Mutating a minibinder against a Pseudomonas colicin D immunity domain protein

The target was a colicin D immunity protein domain-containing protein from Pseudomonas, possibly represented here by just one domain.

Target sequence: MSMEMIDIAKKLLASSIDGKTFSEEFFKTWRSERDSGVLAQDDASLGRCLSLMFGLADSFTEGKKERPGELTEGELKIALSDLLKEYKYI

Starting sequence of the 88-residue minibinder: SVKLSKESYEKIGEHLRKVLKNNSDDRLEFLLRSYENAYKTGDATAFLKLAAILFKKHRDMFADIFKVIVENITDEKAKAYYQRILNN

A model of the two together, with the target as the first chain:
Amino acid sequence: MSMEMIDIAKKLLASSIDGKTFSEEFFKTWRSERDSGVLAQDDASLGRCLSLMFGLADSFTEGKKERPGELTEGELKIALSDLLKEYKYI
Amino acid sequence: SVKLSKESYEKIGEHLRKVLKNNSDDRLEFLLRSYENAYKTGDATAFLKLAAILFKKHRDMFADIFKVIVENITDEKAKAYYQRILNN
């Protein structure tokens, strides 16, 4: 069971990478794990966490918000922190 | 934790599969995966949150989907919460 996407989120929270890098690495990793069948092997709790993380990553925008539901990097970090705490990864 | 009835899951699942049959999209596929997790485990909380997140960002694609989901929420507090999101 891959924790790679959790680890990418932790790097953003630690400011080791920025929101742009997080988004790029998250979707790259998500596509790889979907295509290789790794996502199907996740337990139910990890699967729920990662699906919500997908939604947050999809909502991120680098620039000025143009649509309702978009997240700035600061908002993304707050939402990811709350999510990882809820699922006990931090 | 939000619970949905078996009838609610069946109505939502029928709609999601119909939409995905006619429109291949990674977000729709992931939403269906979240639905299947919710049905298997009996906990719809993450599924409902994901649906709302996708609706907020992609209103055109998810308006009808989210409306069907909200219509089938039986928990009154959860229904009111997601109905407010649908209406904004």
């Amino acid at each position: 069971m891959s924790m790679e996407m959790i680890d990418i989120a932790k790097k953003l929270l630690a400011s080791s990478i920025d929101g742009k890098t997080f988004s790029e690495e998250f979707f790259k990793t998500w596509r790889s794990e979907r295509d290789s069948g790794v996502l199907a092997q996740d337990d139910a709790s990890l699967g729920r966490c990662l699906s919500l993380m997908f939604g947050l990553a999809d909502s991120f925008t680098e620039g000025k918000k143009e649509r309702p539901g978009e997240l700035t990097e600061g908002e993304l970090k707050i939402a990811l922190s709350d999510l990882l705490k809820e699922y006990k990864y931090i | 934790s939000v619970k949905l009835s078996k009838e609610s899951y069946e109505k939502i699942g029928e709609h999601l599969r119909k939409v995905l049959k006619n429109n291949s999209d990674d977000r729709l596929e992931f939403l269906l995966r979240s639905y299947e997790n919710a049905y298997k485990t009996g906990d719809a909380t993450a599924f409902l949150k994901l649906a709302a997140i996708l609706f907020k960002k992609h209103r055109d694609m998810f308006a009808d989907i989210f409306k069907v989901i909200v219509e089938n929420i039986t928990d009154e507090k959860a229904k009111a919460y997601y109905q407010r999101i649908l209406n904004n």

The site was mostly helical. It included an aromatic patch at target Trp30 and Phe54, a stretch formed by Arg48, Ser51, Leu52 and Gly55, and charged groups at Arg34, Asp58 and Glu86. In the starting model, the binder's second helix covered the aromatic patch and reached target Ala44 and Arg48, while its third helix ran along target Ser51, Leu52 and Gly55 toward the loop holding Pro68 and Gly69.

All structures and binding effects described here were computed, not measured. Each trial made one mutation in the parent sequence, meaning the best design at that point, and was judged against it.

1. Threonine 41 to isoleucine: a far worse binder in the prediction. Binder Thr41, on the second helix, had only grazed target Ala44 and Arg48, and with isoleucine the complex could not be modelled reliably. The larger, wholly nonpolar side chain may have fitted poorly beside the charged arginine.

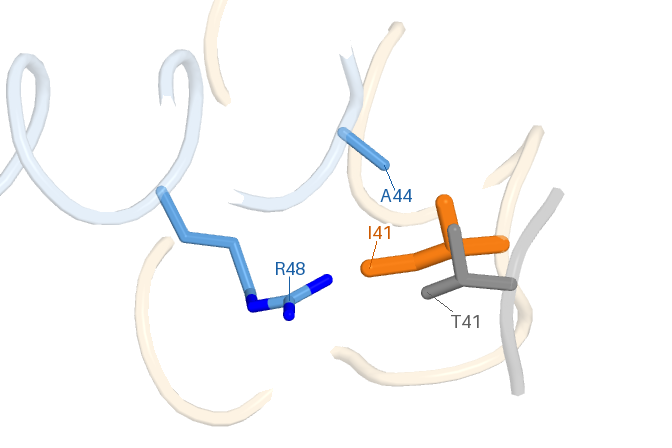
Threonine 41 to isoleucine near target Ala44 and Arg48, with the old side chain gray, the new one orange and target residues blue. Dashes in these pictures mark polar contacts in a single prediction; a bond that most other predictions lack is treated as absent in the text.

2. Once leucine 50 was changed to glutamate, the predicted interaction weakened sharply. Binder Leu50, on the third helix, had rested against target Ser51, and the variant had no dependable placement on the target. Burying a carboxylate where a hydrocarbon had been probably cost too much in lost hydration.

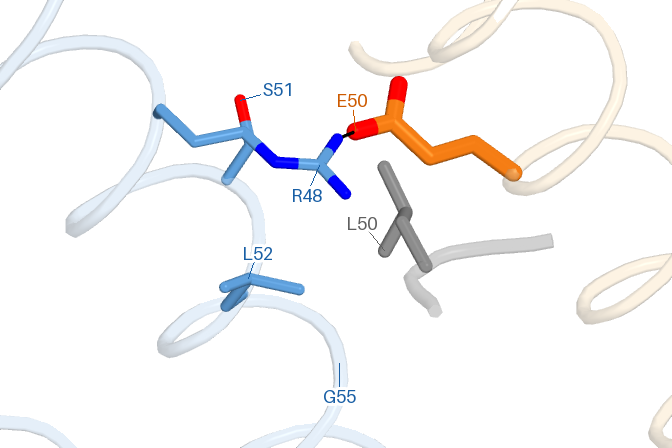
Leucine 50 to glutamate, with target Arg48, Ser51, Leu52 and Gly55.

3. The computed binding call for lysine 56 to serine was a loss. Binder Lys56, on the third helix, had brushed the target loop at Pro68 and Gly69, and serine left the binding geometry uncertain. So light a contact did not readily explain the loss, although serine's low helix propensity may have contributed.

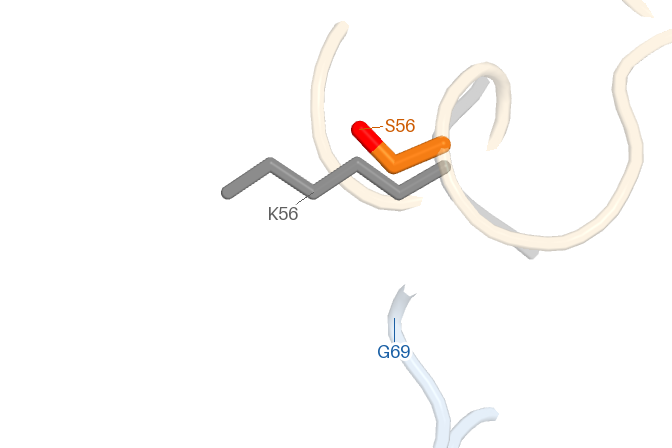
Lysine 56 to serine beside target Gly69.

4. According to the prediction, the leucine 50 to tryptophan variant bound far worse than the parent sequence. Leucine's contact with target Ser51 gave way to no well-defined complex. Hydrophobicity alone was therefore insufficient, and the indole was probably too large for the space between the binder and target helices.

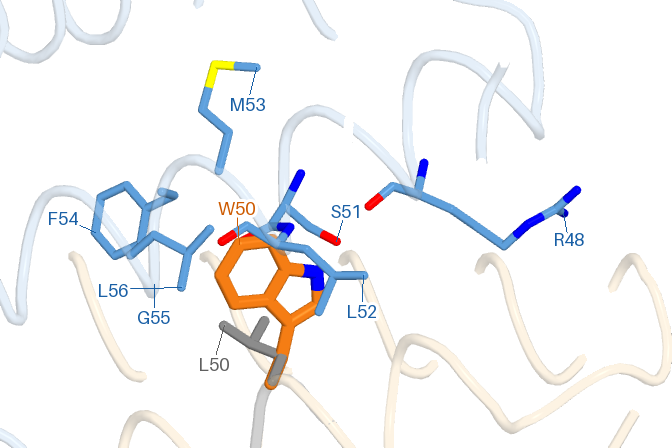
Leucine 50 to tryptophan, overlaid on the parent's pose, with target Arg48 and Ser51 through Leu56.

5. Lysine 56 to methionine: a worse binder, as modelled. The faint contact with target Pro68 and Gly69 could not be followed in the variant, whose placement was unreliable. Methionine retains much of lysine's length and suits a helix, so this loss suggested that the positive charge mattered.

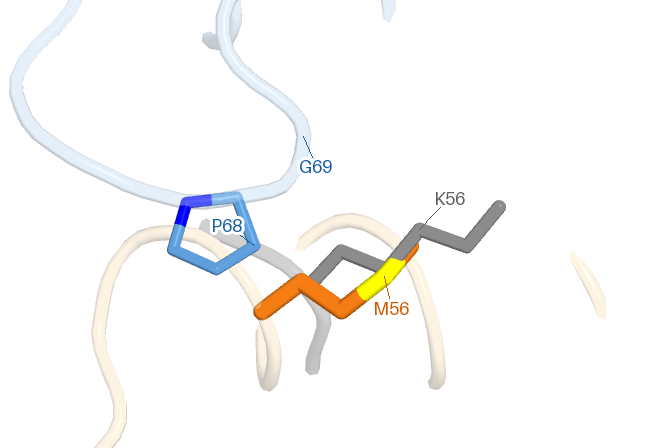
Lysine 56 to methionine beside target Pro68 and Gly69.

6. Once lysine 56 became glutamate, the modelled interaction weakened. Binder Glu56 still skimmed target Pro68 and Gly69, but binder Arg27 lost its salt bridge to target Asp58. All three replacements had removed a positive charge, which may have complemented the acidic region around target Asp58 and Glu70.

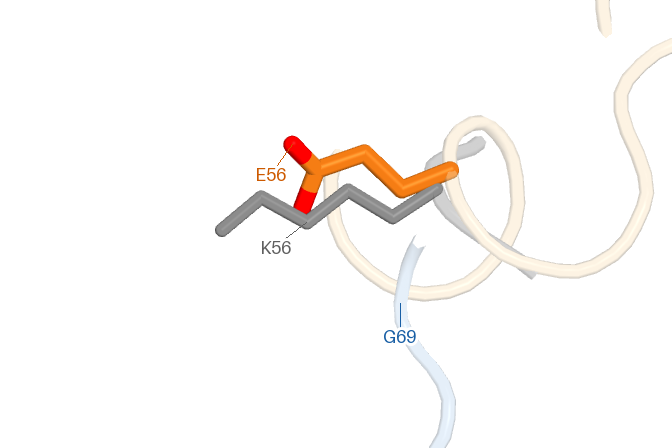
Lysine 56 to glutamate beside target Gly69.

7. For serine 34 to phenylalanine, the predicted binding call was a large loss. Binder Ser34, on the second helix, had made marginal contact with target Ser51, and no trustworthy complex emerged with phenylalanine. The serine's light contact apparently did not mean that there was room for a ring.

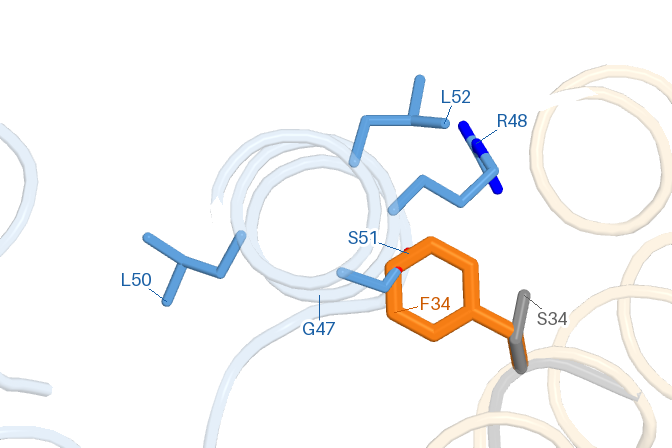
Serine 34 to phenylalanine, overlaid on the parent's pose, with target Gly47, Arg48, Leu50, Ser51 and Leu52.

8. The histidine 58 to asparagine variant was predicted to bind about as well as the parent sequence. Binder His58, in a loop, had both hydrogen-bonded to target Asp58 and packed against it, and the smaller amide kept only the hydrogen bond. Binder Arg27 also lost its salt bridge to target Asp58, and binder Lys49 its packing against target Leu52, at no evident cost. That bridge alone was thus unlikely to explain trial 6. Histidine was retained.

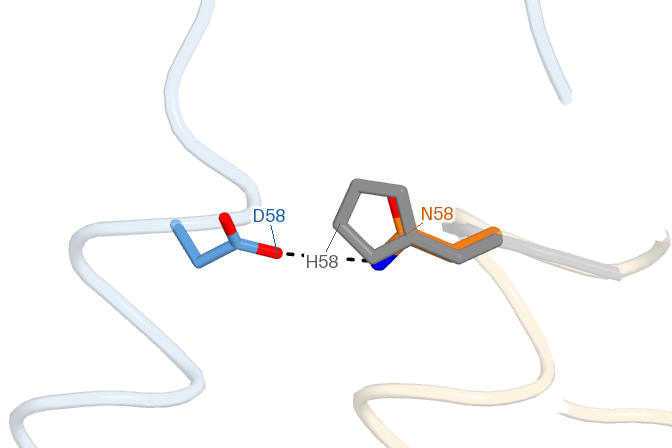
Histidine 58 to asparagine beside target Asp58.

9. Threonine 41 to serine: essentially no change in computed binding. Serine kept the glancing contact with target Ala44 and Arg48, while binder Asp26 gained a salt bridge to target Arg31 and binder Lys57 packed against target Asp58. Set beside the isoleucine result, this suggested a preference for a small hydroxyl-bearing residue. The parent sequence kept threonine.

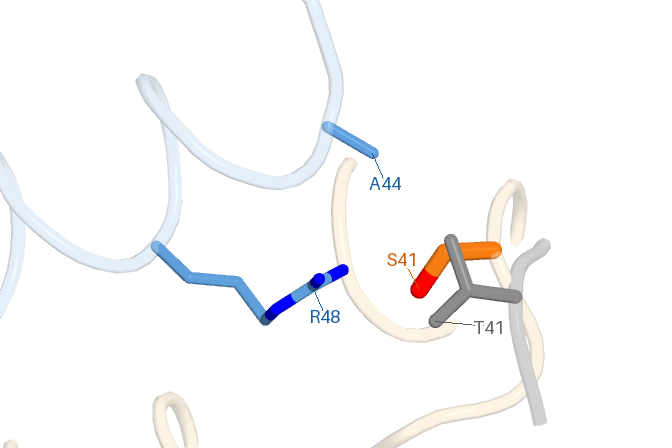
Threonine 41 to serine near target Ala44 and Arg48.

10. Once asparagine 23 was mutated to tyrosine, the predicted interaction strengthened. Neither side chain at this binder loop position touched the target consistently, so the contacts did not explain the gain. An effect on the loop leading into the second helix was one possibility. Tyr23 was carried forward in the new parent sequence.

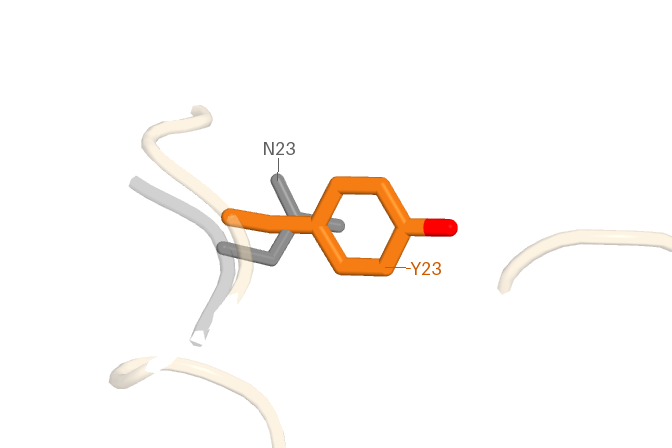
Asparagine 23 to tyrosine, with no target residue near enough to draw.

11. The computed binding call for phenylalanine 30 to glycine was a large gain. Binder Phe30, on the second helix, had packed against target Trp30, Ser51 and Phe54, whereas glycine only just reached the two aromatic residues. Since glycine offers little packing and usually destabilizes helices, the gain suggested that the phenyl ring had crowded this patch. Gly30 joined Tyr23 in the parent sequence.

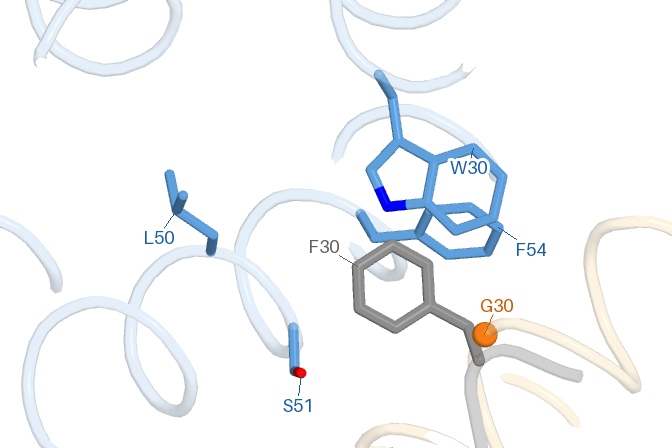
Phenylalanine 30 to glycine, with target Trp30, Leu50, Ser51 and Phe54.

12. According to the prediction, the leucine 50 to histidine variant bound far worse than the parent sequence. Binder Leu50 had still rested on target Ser51, and the histidine variant could not be placed with any certainty. With an acid, a large aromatic and a polar ring all disfavored, this position seemed to need a moderately sized aliphatic side chain.

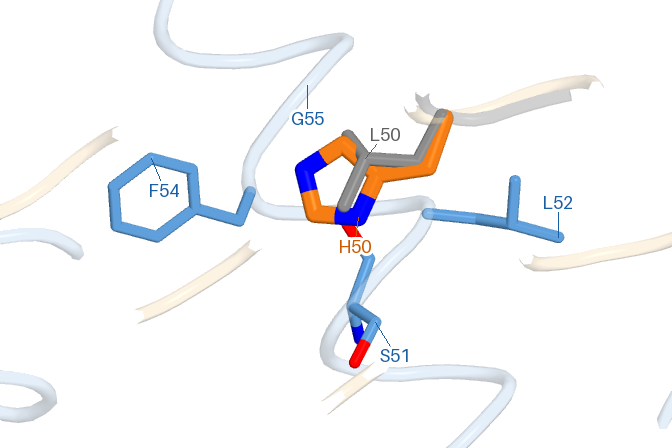
Leucine 50 to histidine, with target Ser51, Leu52, Phe54 and Gly55.

13. Glycine 30 to valine: a better binder by prediction. Where glycine had hardly met the aromatic patch, valine restored packing against target Trp30, Ser51 and Phe54. Binder Lys49 gained a salt bridge to target Glu86, and binder Asp26 lost one to target Arg31. Valine plausibly filled space that glycine left empty and phenylalanine overfilled. Val30 was carried forward with Tyr23.

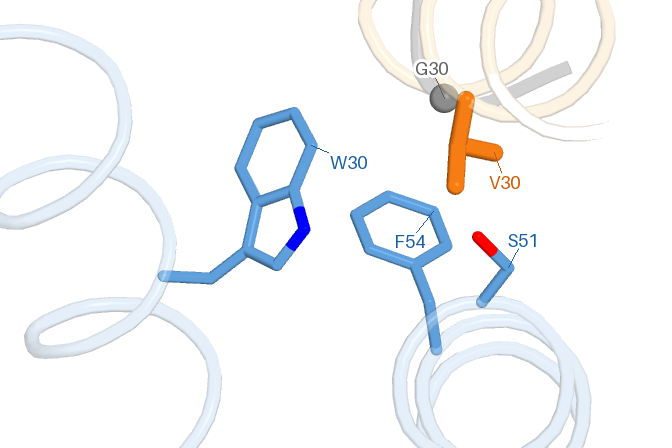
Glycine 30 to valine, with target Trp30, Ser51 and Phe54.

14. Once leucine 32 was changed to phenylalanine, the modelled interaction persisted much as before. Although it lay on the binder's second helix, this position made no lasting target contact with either side chain, which probably explained its tolerance. Binder Asp26 regained its salt bridge to target Arg31 without clear benefit, and the mutation was not kept.

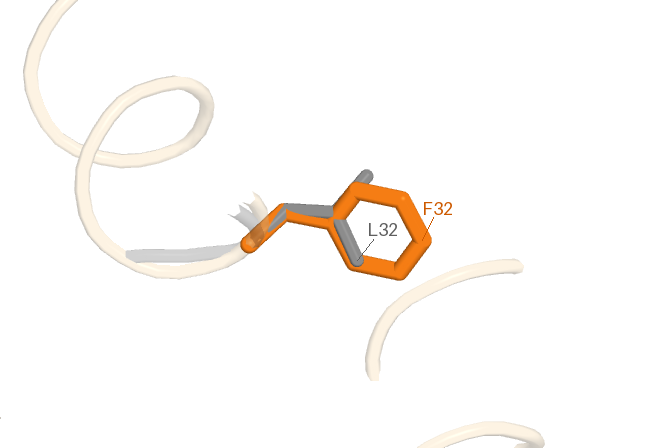
Leucine 32 to phenylalanine, with no target residue close enough to show.

15. The predicted binding call for arginine 33 to leucine was no real change. Binder Arg33, on the second helix, had leaned on target Leu39, while the shorter leucine only grazed target Trp30 and Leu39. A salt bridge from binder Asp26 to target Arg31 and packing of binder Leu50 against target Leu52 appeared and may have compensated. Arginine stayed.

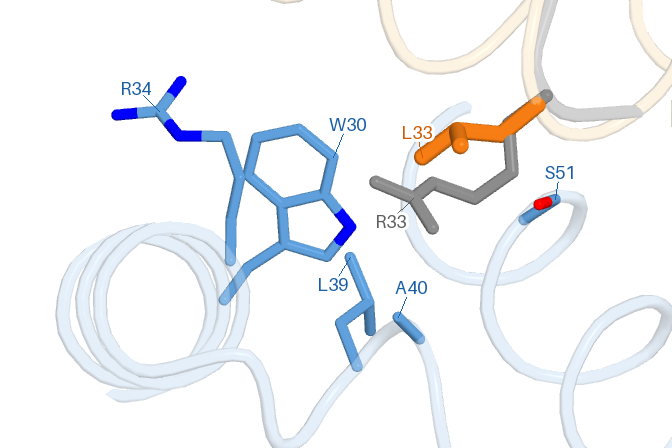
Arginine 33 to leucine, with target Trp30, Arg34, Leu39, Ala40 and Ser51.

16. As computed, the aspartate 26 to tryptophan variant bound much like the parent sequence. Binder Asp26, on the second helix, had packed against target Trp30 and Phe54 and formed a salt bridge with Arg34. Tryptophan spread across target Phe27, Trp30, Arg31 and Phe54, but target Arg34 lost its bridges to both this position and binder Glu29. Elsewhere, binder Arg27 gained a salt bridge to target Asp58, and binder Arg33 gained one to target Asp42 plus a hydrogen bond to the Leu39 backbone. The gains and losses apparently balanced, and aspartate was retained.

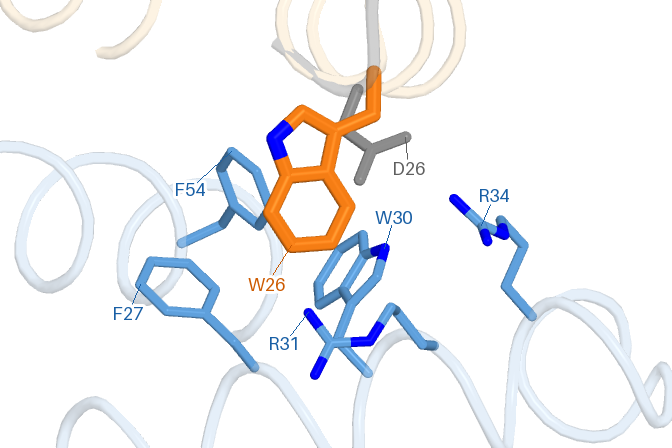
Aspartate 26 to tryptophan, with target Phe27, Trp30, Arg31, Arg34 and Phe54.

17. Leucine 20 to lysine: no appreciable change in predicted binding. This position on the binder's first helix had no persistent target contact before or after, so the added charge probably lay outside the interface. Binder Asp26 gained a salt bridge to target Arg31, and binder Glu29 settled against target Trp30 and Arg34. The mutation was not carried forward.

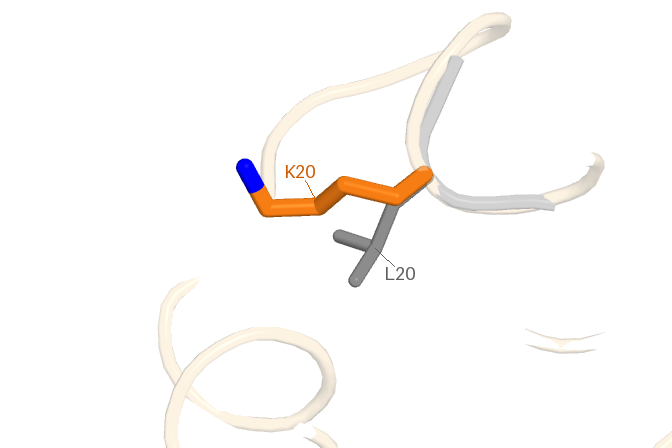
Leucine 20 to lysine, with no target residue within drawing distance.

18. Once lysine 49 became tyrosine, the computed interaction held about level. On the binder's third helix, lysine's salt bridge to target Glu86 was exchanged for tyrosine packing against target Leu52, and binder Asp26 again paired with target Arg31. Nonpolar contact may have made up for the lost charge pair. The parent sequence kept lysine.

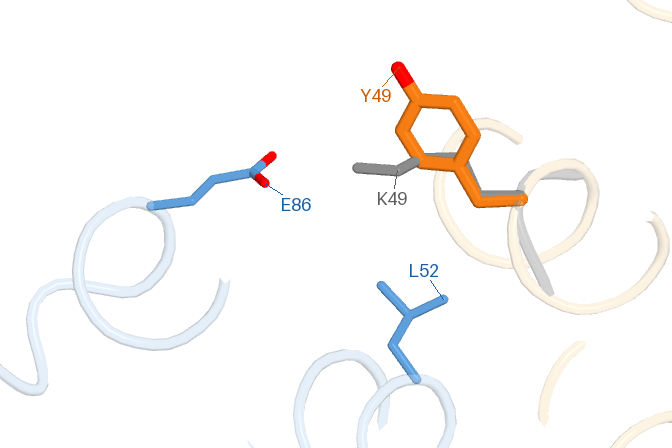
Lysine 49 to tyrosine, with target Leu52 and Glu86.

19. For arginine 27 to proline, the modelled binding call was little or no change. Binder Arg27 had lain against target Phe54 and Asp58. Proline kept only the Phe54 contact, while binder Leu50 added packing against target Leu52. Proline was perhaps tolerated because it sat near the start of the second helix, where its missing backbone hydrogen matters least. It was not adopted.

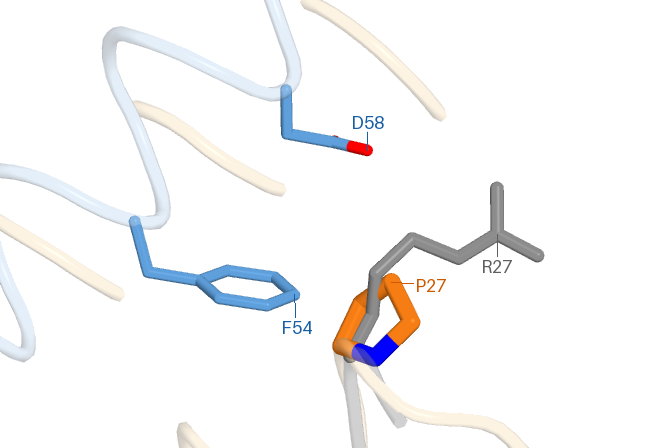
Arginine 27 to proline, with target Phe54 and Asp58.

The best design overall came from trial 13 and differed from the start by asparagine 23 to tyrosine and phenylalanine 30 to valine, the latter reached by way of glycine. It was predicted to bind far better than the starting design, and its interface was modelled with confidence.

Final sequence: SVKLSKESYEKIGEHLRKVLKNYSDDRLEVLLRSYENAYKTGDATAFLKLAAILFKKHRDMFADIFKVIVENITDEKAKAYYQRILNN

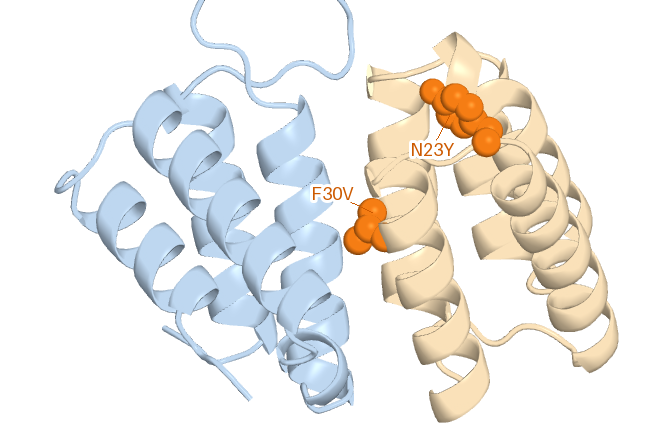
The whole final complex, with the target pale blue, the binder pale orange and the side chains that differ from the start as orange spheres.

Against this target, the predictions favored side chains sized to a close fit between helices. At binder position 30, facing target Trp30, Ser51 and Phe54, compact valine did best, and even glycine was far preferable to phenylalanine. Binder position 50 favored leucine against target Ser51, position 34 favored serine over a bulky ring, and position 41 accepted threonine or serine. Lysine was preferred at binder position 56, near the target loop, and tyrosine helped at position 23 for reasons the contacts did not reveal.

Other binder residues supported the modelled interface but were never varied: Glu29 paired with target Arg34, Asn37 hydrogen-bonded to target Ala44 and Arg48, Ala46 and Ile53 packed along the target helix, and Lys57 hydrogen-bonded to the backbone of target Asp58. Binder positions 26, 27, 33, 49 and 58 each tolerated the one replacement tried, and added contacts did not by themselves mean better predicted binding. The changes the predictions disfavored were an acid or a ring at position 50, phenylalanine at 30 or 34, isoleucine at 41, and removal of the lysine at 56.